# Mutations in a minibinder against an AraC domain protein

The target is an AraC domain transcriptional regulator from Eubacteriales Family XIII. Incertae Sedis, and the sequence may be one domain of it. The site spans helical surfaces and neighboring loops, mixing aromatic, aliphatic and basic side chains.

Target sequence: MATLYDKNYELPKGCYGLTKPTYIVVTARIRAYPEFKRKIARIDDKSEINLTEDDILAKNCMQAFVDAIEAGTAWISEEYREPIWKYAIKHYEHGVTWEDIAEEYHYSSSHLRLQYVKFVYGVAFELGEII

Starting binder, 94 residues: SLREVVYQNFKSLMSIMADIVFEGAENPEEKAEELVDSLVEAFEELKDVPDEELEEEIDKRLEKLAKKYGFSEHVVEFLKDMQKIKLNRVKAAQ

The two are predicted to dock like this:
């Protein structure tokens, strides 16, 4: 592995685009957004004397994910934000398909799926996973 | 080089959105790989294009691919937008 201090170090070619493994990982992180929000809320509800340094570290880490996911929504065209968010957060738990969303919102399934790719790309960028 | 960035970004997009681009194909990922492989020579031709003309040349080639492979209009526009965004970010980092 090249050192961080090598000024001639070139970024791996994968950093120029979103690889399929990274796409899968980022999608999974987006899916965990409700869990991150719940865990942060539980930490925020603790009294000062019960709050640990581990709580603070965990909250900061989860908050960074929450911030990146929320920032990634700006990459979605405004009219598609609600349907994309619904799919991204809820499809795993409820078996919601792109066809279900397309029918509900009267959009093209392919348009929605492209907006989702754009969302994941944006979140990956905000997380620093790609350039 | 910007040309390598464009090629790698295109390869990446084809990898993650093959089923959207080749909707209805028996094996969309295989078709996407075949497309990417067929474009190696086309991306080599871009090395003679000045950086300030690169975006326009990429747009023209995406239009040609769209006609050849039957890409829908919104797929073509998406690919153009994503390439433009990537080029601008890499240029800004230089």
């Amino acid at each position: 592995m090249a050192t961080l201090y090598d000024k001639n170090y070139e970024l791996p070619k994968g950093c120029y685009g979103l690889t399929k493994p990274t796409y899968i990982v980022v999608t999974a992180r987006i899916r965990a957004y409700p869990e991150f929000k719940r865990k942060i809320a539980r930490i925020d509800d603790k009294s000062e004397i019960n709050l640990t340094e581990d709580d603070i570290l965990a909250k900061n880490c989860m908050q960074a994910f929450v911030d990146a996911i929320e920032a990634g929504t700006a990459w979605i065209s405004e009219e598609y934000r609600e349907p994309i968010w619904k799919y991204a957060i809820k499809h795993y738990e409820h078996g919601v398909t792109w066809e279900d969303i397309a029918e509900e919102y009267h959009y093209s399934s392919s348009h929605l799926r492209l907006q989702y790719v754009k969302f994941v790309y944006g979140v990956a960028f905000e997380l620093g996973e790609i350039i | 080089s910007l040309r390598e960035v464009v090629y790698q970004n295109f390869k990446s997009l084809m990898s993650i959105m093959a089923d959207i681009v080749f909707e209805g194909a028996e094996n969309p990922e295989e078709k996407a790989e075949e497309l990417v492989d067929s474009l190696v020579e086309a991306f080599e031709e871009l090395k003679d294009v000045p950086d300030e003309e690169l975006e326009e040349e990429i747009d023209k080639r995406l239009e040609k691919l769209a006609k050849k492979y039957g890409f829908s209009e919104h797929v073509v526009e998406f690919l153009k937008d994503m390439q433009k965004i990537k080029l601008n970010r890499v240029k800004a980092a230089q």

The binder initially meets the target mainly through helices 1 and 4. All structures and binding effects here are model predictions, not experimental findings. Every mutation is in the binder, and each candidate is compared with its parent, the best design up to that point.

## Q8L, D19N, F78Y and K86A

Binder Q8 grazes target Y16, D19 forms a salt bridge with target R113, and F78 rests on target L114, V117 and K118. K86 touches target Y16 and Y121 and hydrogen-bonds to the backbone of Y16 and I131. In a phrase, the prediction for Q8L, D19N, F78Y and K86A is far worse. No reliable binding arrangement emerges. Lost polar bonds or a hydroxyl in a nonpolar patch could be responsible, but the effects cannot be separated.

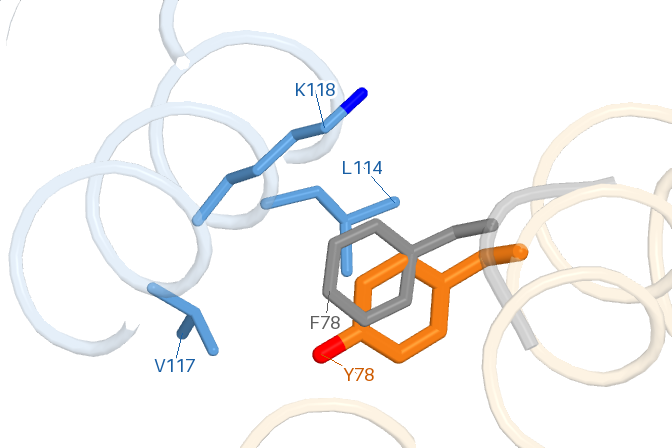
F78Y, laid onto the parent's pose, beside target L114, V117 and K118, with the old side chain gray, the new one orange and target residues blue. The close-ups each come from a single predicted structure, whose polar contacts are dashed; the text follows the consensus of the predictions, so the two can differ.

## H74F

Binder H74, in helix 4, hydrogen-bonds to target S110 and also touches H111 and L114. The short version for H74F: likely worse binding. The phenylalanine meets target Y80, H111, L114 and Q115 but cannot keep the hydrogen bond, and the salt bridge from binder E29 to target K20 disappears. These losses may outweigh the added nonpolar contact, and the starting design remains the parent.

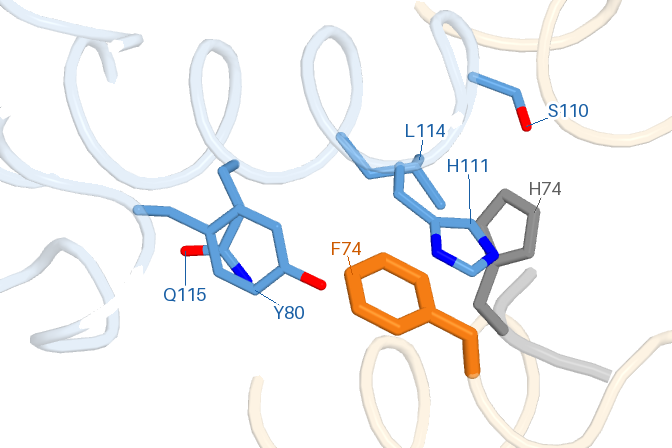
H74F with target Y80, S110, H111, L114 and Q115.

## F78P

F78P replaces the helix 4 ring lying across target L114, V117 and K118. The modeling suggests that it greatly loosens binding, and the binder finds no dependable placement. Proline removes the aromatic surface and lacks the amide hydrogen a helix needs, so both packing and backbone probably suffer.

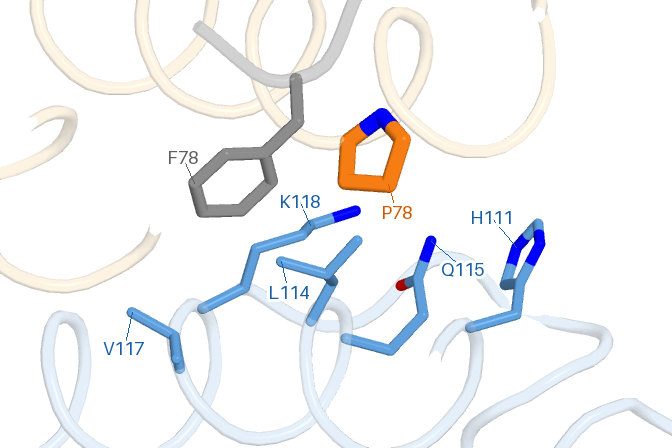
F78P with target H111, L114, Q115, V117 and K118.

## I20P

Binder I20, in helix 1, sits against target R113 and L114. Should the binder carry I20P, its affinity is expected to fall sharply. The complex again cannot be modeled with confidence, plausibly because proline distorts the helix where it meets the target.

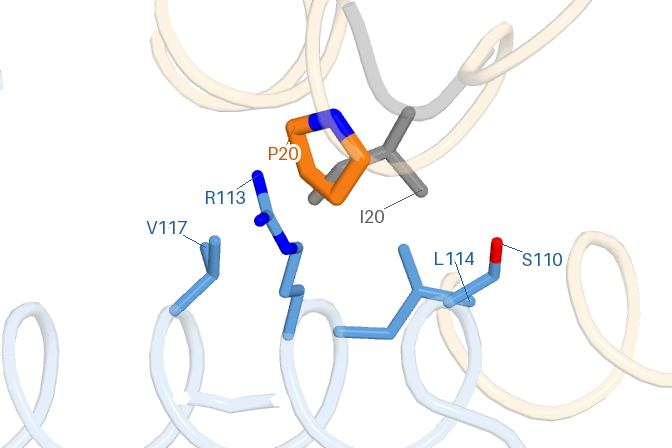
I20P with target S110, R113, L114 and V117.

## S12D, M17I, L35A and H74F

In helix 1, binder S12 touches target G17 and hydrogen-bonds to the L18 backbone, while M17 touches target L114. L35, in helix 2, has no steady target contact, and H74 bonds to target S110. In a word, the prediction for S12D, M17I, L35A and H74F is better, and this candidate becomes the parent.

The binder shifts. D12 lies against target L18 and T19, I17 reaches both L114 and V117, and F74 meets Y80, H111 and L114. Binder Y7 also picks up target L4. Broader nonpolar coverage may help, though no single mutation can be credited. H74F alone was unfavorable, so its effect may depend on its companions.

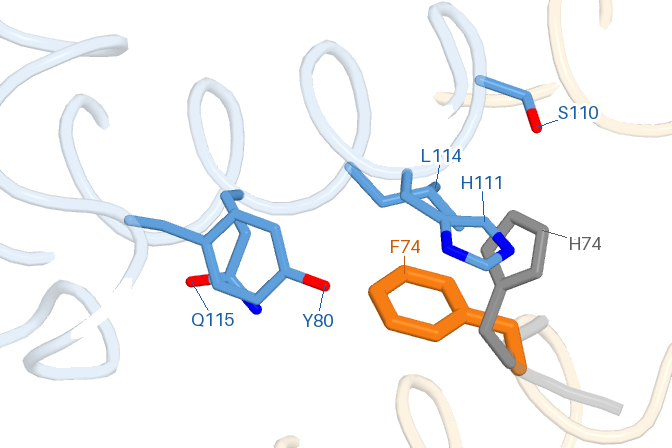
H74F with target Y80, S110, H111, L114 and Q115.

## M82E

Binder M82, in helix 4, lies against target K118 and Y121. The short version for M82E: likely much worse binding. Glutamate only brushes those residues, and the binder moves, losing its contacts with target L4 and Y9. Despite the nearby lysine, this spot appears to need nonpolar surface more than a complementary charge.

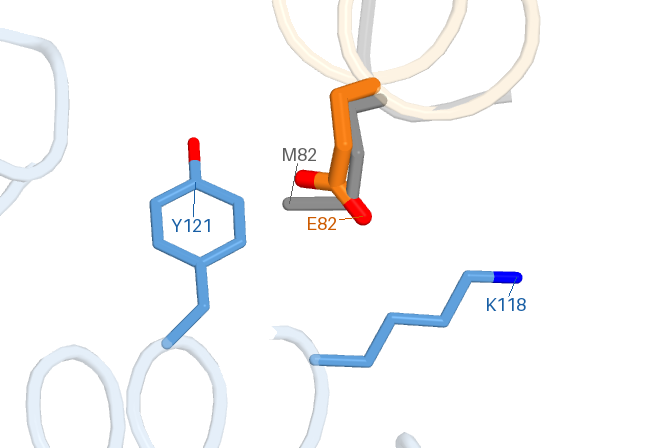
M82E with target K118 and Y121.

## D19L, E44F, F78L and Q94M

Binder D19 now only grazes target R113, as E44 does target L4. F78 covers target L114, V117 and K118, and the terminal Q94 has no steady partner. The modeled complex suggests that D19L, E44F, F78L and Q94M loosen binding greatly.

In a shifted pose, L19 finds target Y23 and F44 finds Y5, D6 and K7. However, L78 misses target V117, and binder I16 loses target L18. New peripheral contacts may be poor compensation for thinner central packing.

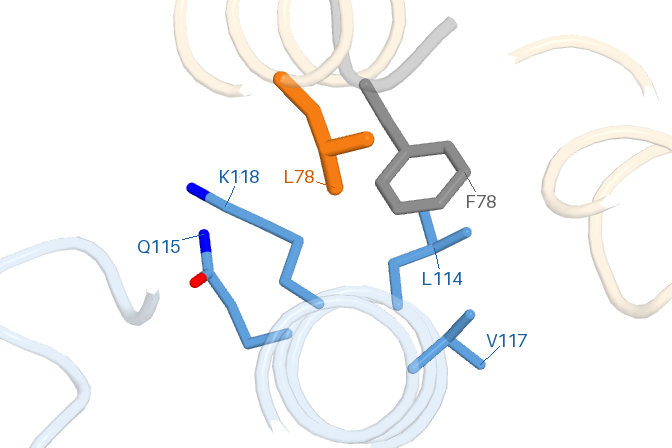
F78L with target L114, Q115, V117 and K118.

## Y7I, I16T and E29A

Binder Y7 touches target L4, I16 nestles among target L18, K20, Y23 and V117, and E29 pairs with target K20. Should the binder carry Y7I, I16T and E29A, its predicted affinity falls. The pose changes, and I7 and A29 make no steady contact. T16 keeps target Y23 and hydrogen-bonds to the backbone of L18 and K20, but loses V117. Those bonds apparently fail to repay the lost packing and salt bridge.

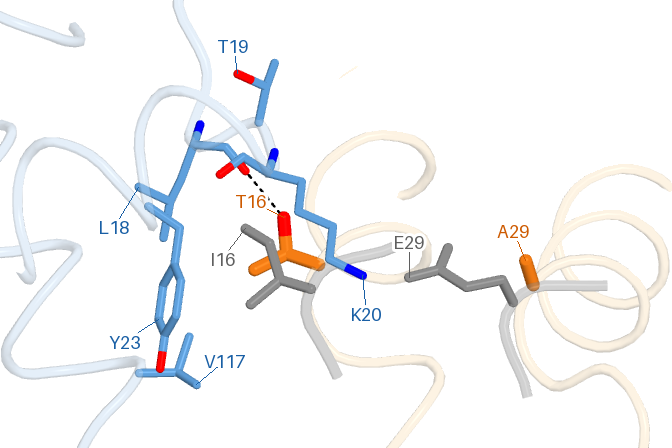
I16T and E29A with target L18, T19, K20, Y23 and V117.

## Q8R

Binder Q8, in helix 1, makes only glancing contact with target C15. In a word, the prediction for Q8R is neutral, and the parent stays. Arginine finds no lasting partner, consistent with a peripheral position. Binder F74 loses target Y80 and L114, a change the contacts at position 8 do not explain.

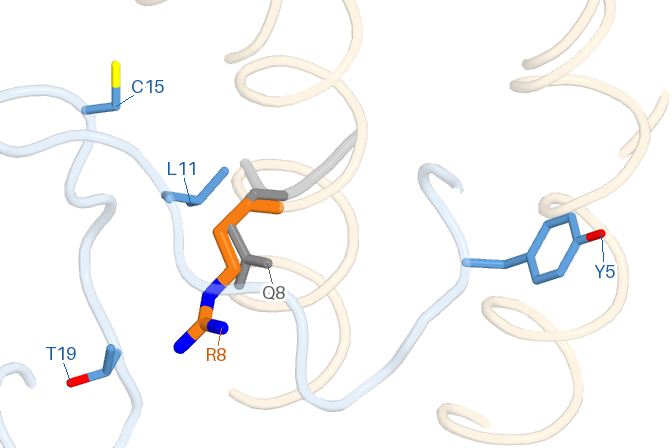
Q8R with target Y5, L11, C15 and T19.

## V5A, I20F, R89P and A93R

Binder V5 touches target P12, and I20 touches target S110, R113 and L114. In helix 4, R89 lies on target W75, F125 and I131, while A93 has no steady contact. The short version for V5A, I20F, R89P and A93R: likely much worse binding.

The binder repositions, with A5 just reaching target G14, F20 losing S110 and P89 losing I131. R93 gains target W75 and a salt bridge to E126. Another helical proline is a plausible cause, although the bulkier F20 could also contribute.

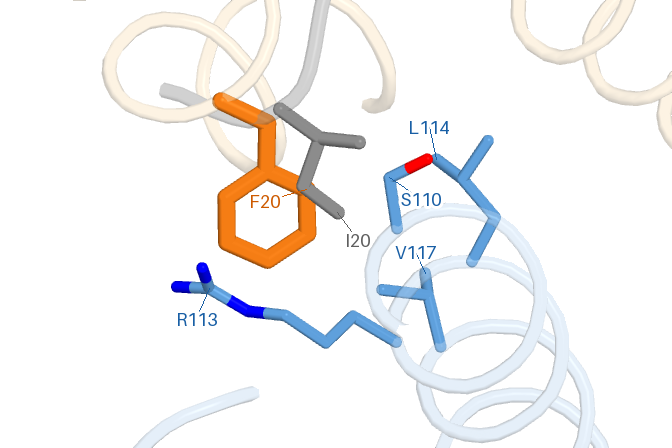
I20F with target S110, R113, L114 and V117.

## E4S

Near the start of helix 1, binder E4 touches and hydrogen-bonds to target Y9. The modeled complex suggests that E4S leaves binding about the same, and it is not kept. Serine makes no steady contact, and binder F74 again loses target Y80 and L114. The bond to Y9 seems dispensable, perhaps because water competes for it.

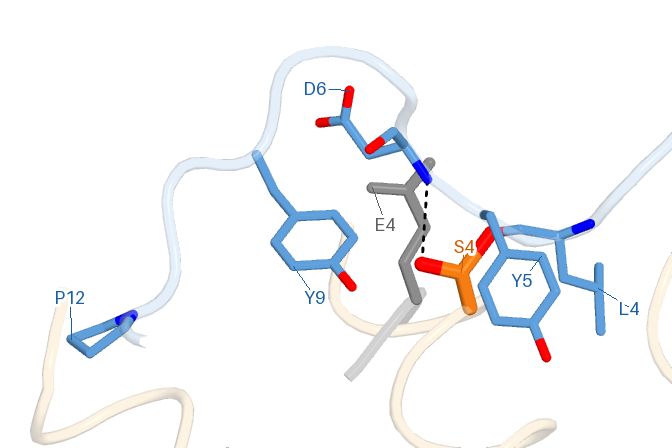
E4S with target L4, Y5, D6, Y9 and P12.

## I20V, E41K and F74A

Binder I20 contacts target S110, R113 and L114, E41 has no steady partner, and F74 contacts target Y80, H111 and L114. Should the binder carry I20V, E41K and F74A, its affinity is predicted to fall. V20 retains the same neighbors and K41 stays uninvolved, but A74 keeps only target H111. Losing the ring is the likeliest cause, though it is not tested alone.

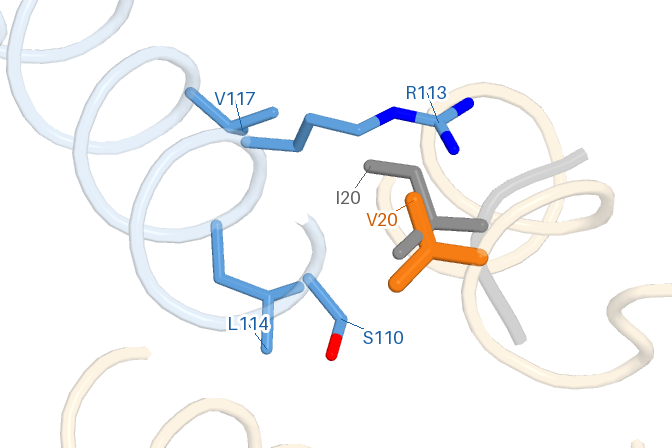
I20V with target S110, R113, L114 and V117.

## D81Y

Binder D81, in helix 4, forms a salt bridge with target K118. In a word, the prediction for D81Y is better, and it is carried forward. Tyrosine lies against K118, and binder I16 gains target Y121. A ring covering the lysine's hydrocarbon stem may be worth more than a charge pair, which pays a price for shedding water.

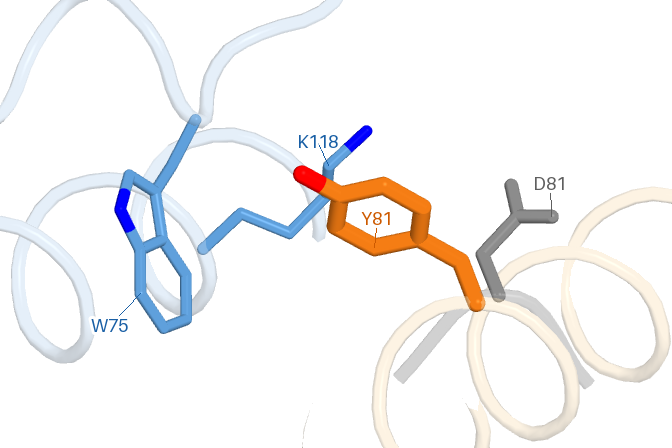
D81Y with target W75 and K118.

## I17M, A35V and Y81D

Binder I17 touches target L114 and V117, A35 has no steady target contact, and Y81 rests on target K118. The short version for I17M, A35V and Y81D: likely worse binding. M17 loses target V117, D81 scarcely reaches K118, and V35 remains uninvolved. Binder I16 also loses target Y121, although D19 regains its salt bridge to target R113. The result fits the benefit of Y81 but does not isolate position 17.

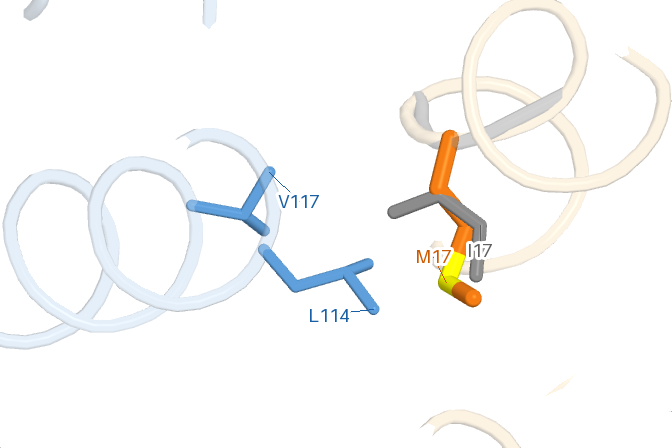
I17M with target L114 and V117.

## D12S, I16D, E44K and F74Y

Binder D12 touches target L18, and I16 sits among target L18, K20, Y23, V117 and Y121. E44 meets target L4, while F74 meets Y80, H111, L114 and Q115. The modeled complex suggests that D12S, I16D, E44K and F74Y loosen binding greatly.

S12 restores the hydrogen bond to the target L18 backbone, but K44 loses contact and Y74 keeps only target H111. D16 retains target Y23 and hydrogen-bonds to Y121, giving up the rest. A charge in this largely nonpolar pocket is probably costly, echoing the candidate with I16T, though both include other mutations.

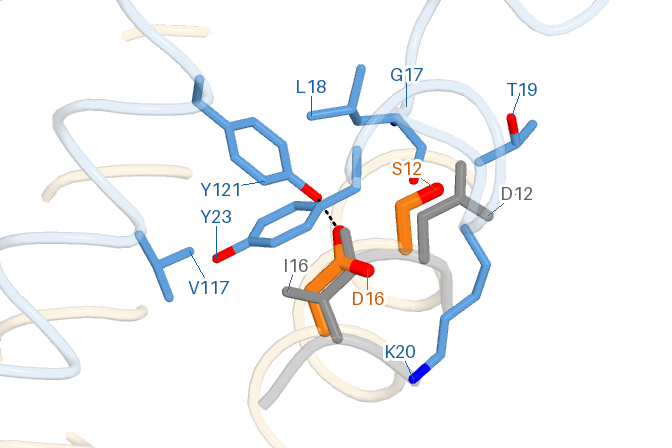
I16D and D12S with target G17, L18, T19, K20, Y23, V117 and Y121.

## V6I, I85H and K86F

Binder V6 has no steady target contact. In helix 4, I85 touches target W75, and K86 hydrogen-bonds to the backbone of target Y16. Should the binder carry V6I, I85H and K86F, its affinity is expected to rise, and all three are kept.

The pose adjusts, with H85 against target W75, F86 against target Y16 and I6 still uninvolved. Binder R89 takes over the hydrogen bond to the Y16 backbone. Ring-to-ring contact with that bond preserved may explain the gain, but individual contributions are unresolved.

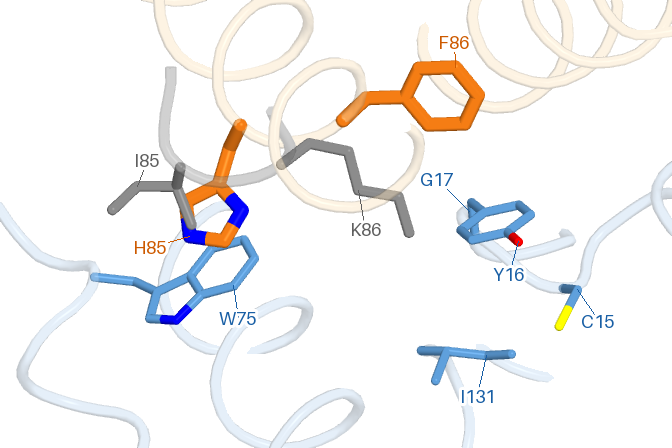
K86F and I85H with target C15, Y16, G17, W75 and I131.

## The resulting design and what the target favors

The best design carries V6I, S12D, M17I, L35A, H74F, D81Y, I85H and K86F. Its interface is confidently modeled, and its predicted binding is far better than that of the starting binder.

Final sequence: SLREVIYQNFKDLMSIIADIVFEGAENPEEKAEEAVDSLVEAFEELKDVPDEELEEEIDKRLEKLAKKYGFSEFVVEFLKYMQKHFLNRVKAAQ

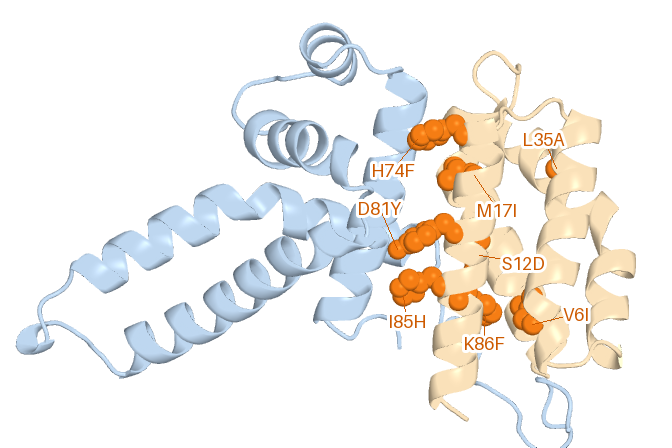
The whole final complex, with the target pale blue, the binder pale orange and side chains that differ from the start as orange spheres.

The predictions favor a continuous nonpolar face across target L114, V117, the stem of K118 and Y121. Binder helix 1 supplies branched aliphatic side chains at 16, 17 and 20, alongside L13. Helix 4 supplies F78, Y81 and M82, with phenylalanine at 74 favored only in combination. Further along, the preferred design sets H85 against target W75 and F86 against target Y16, while R89 spans W75, F125 and I131. Binder E29 retains its salt bridge to target K20.

The predictions disfavor helical prolines at the interface and glutamate at 82. Less directly, they argue against polar residues at 16 and smaller side chains at 74 or 78. Binder positions 4 and 8 tolerate the mutations tried, and extra peripheral contacts do not appear to compensate for lost packing at the center.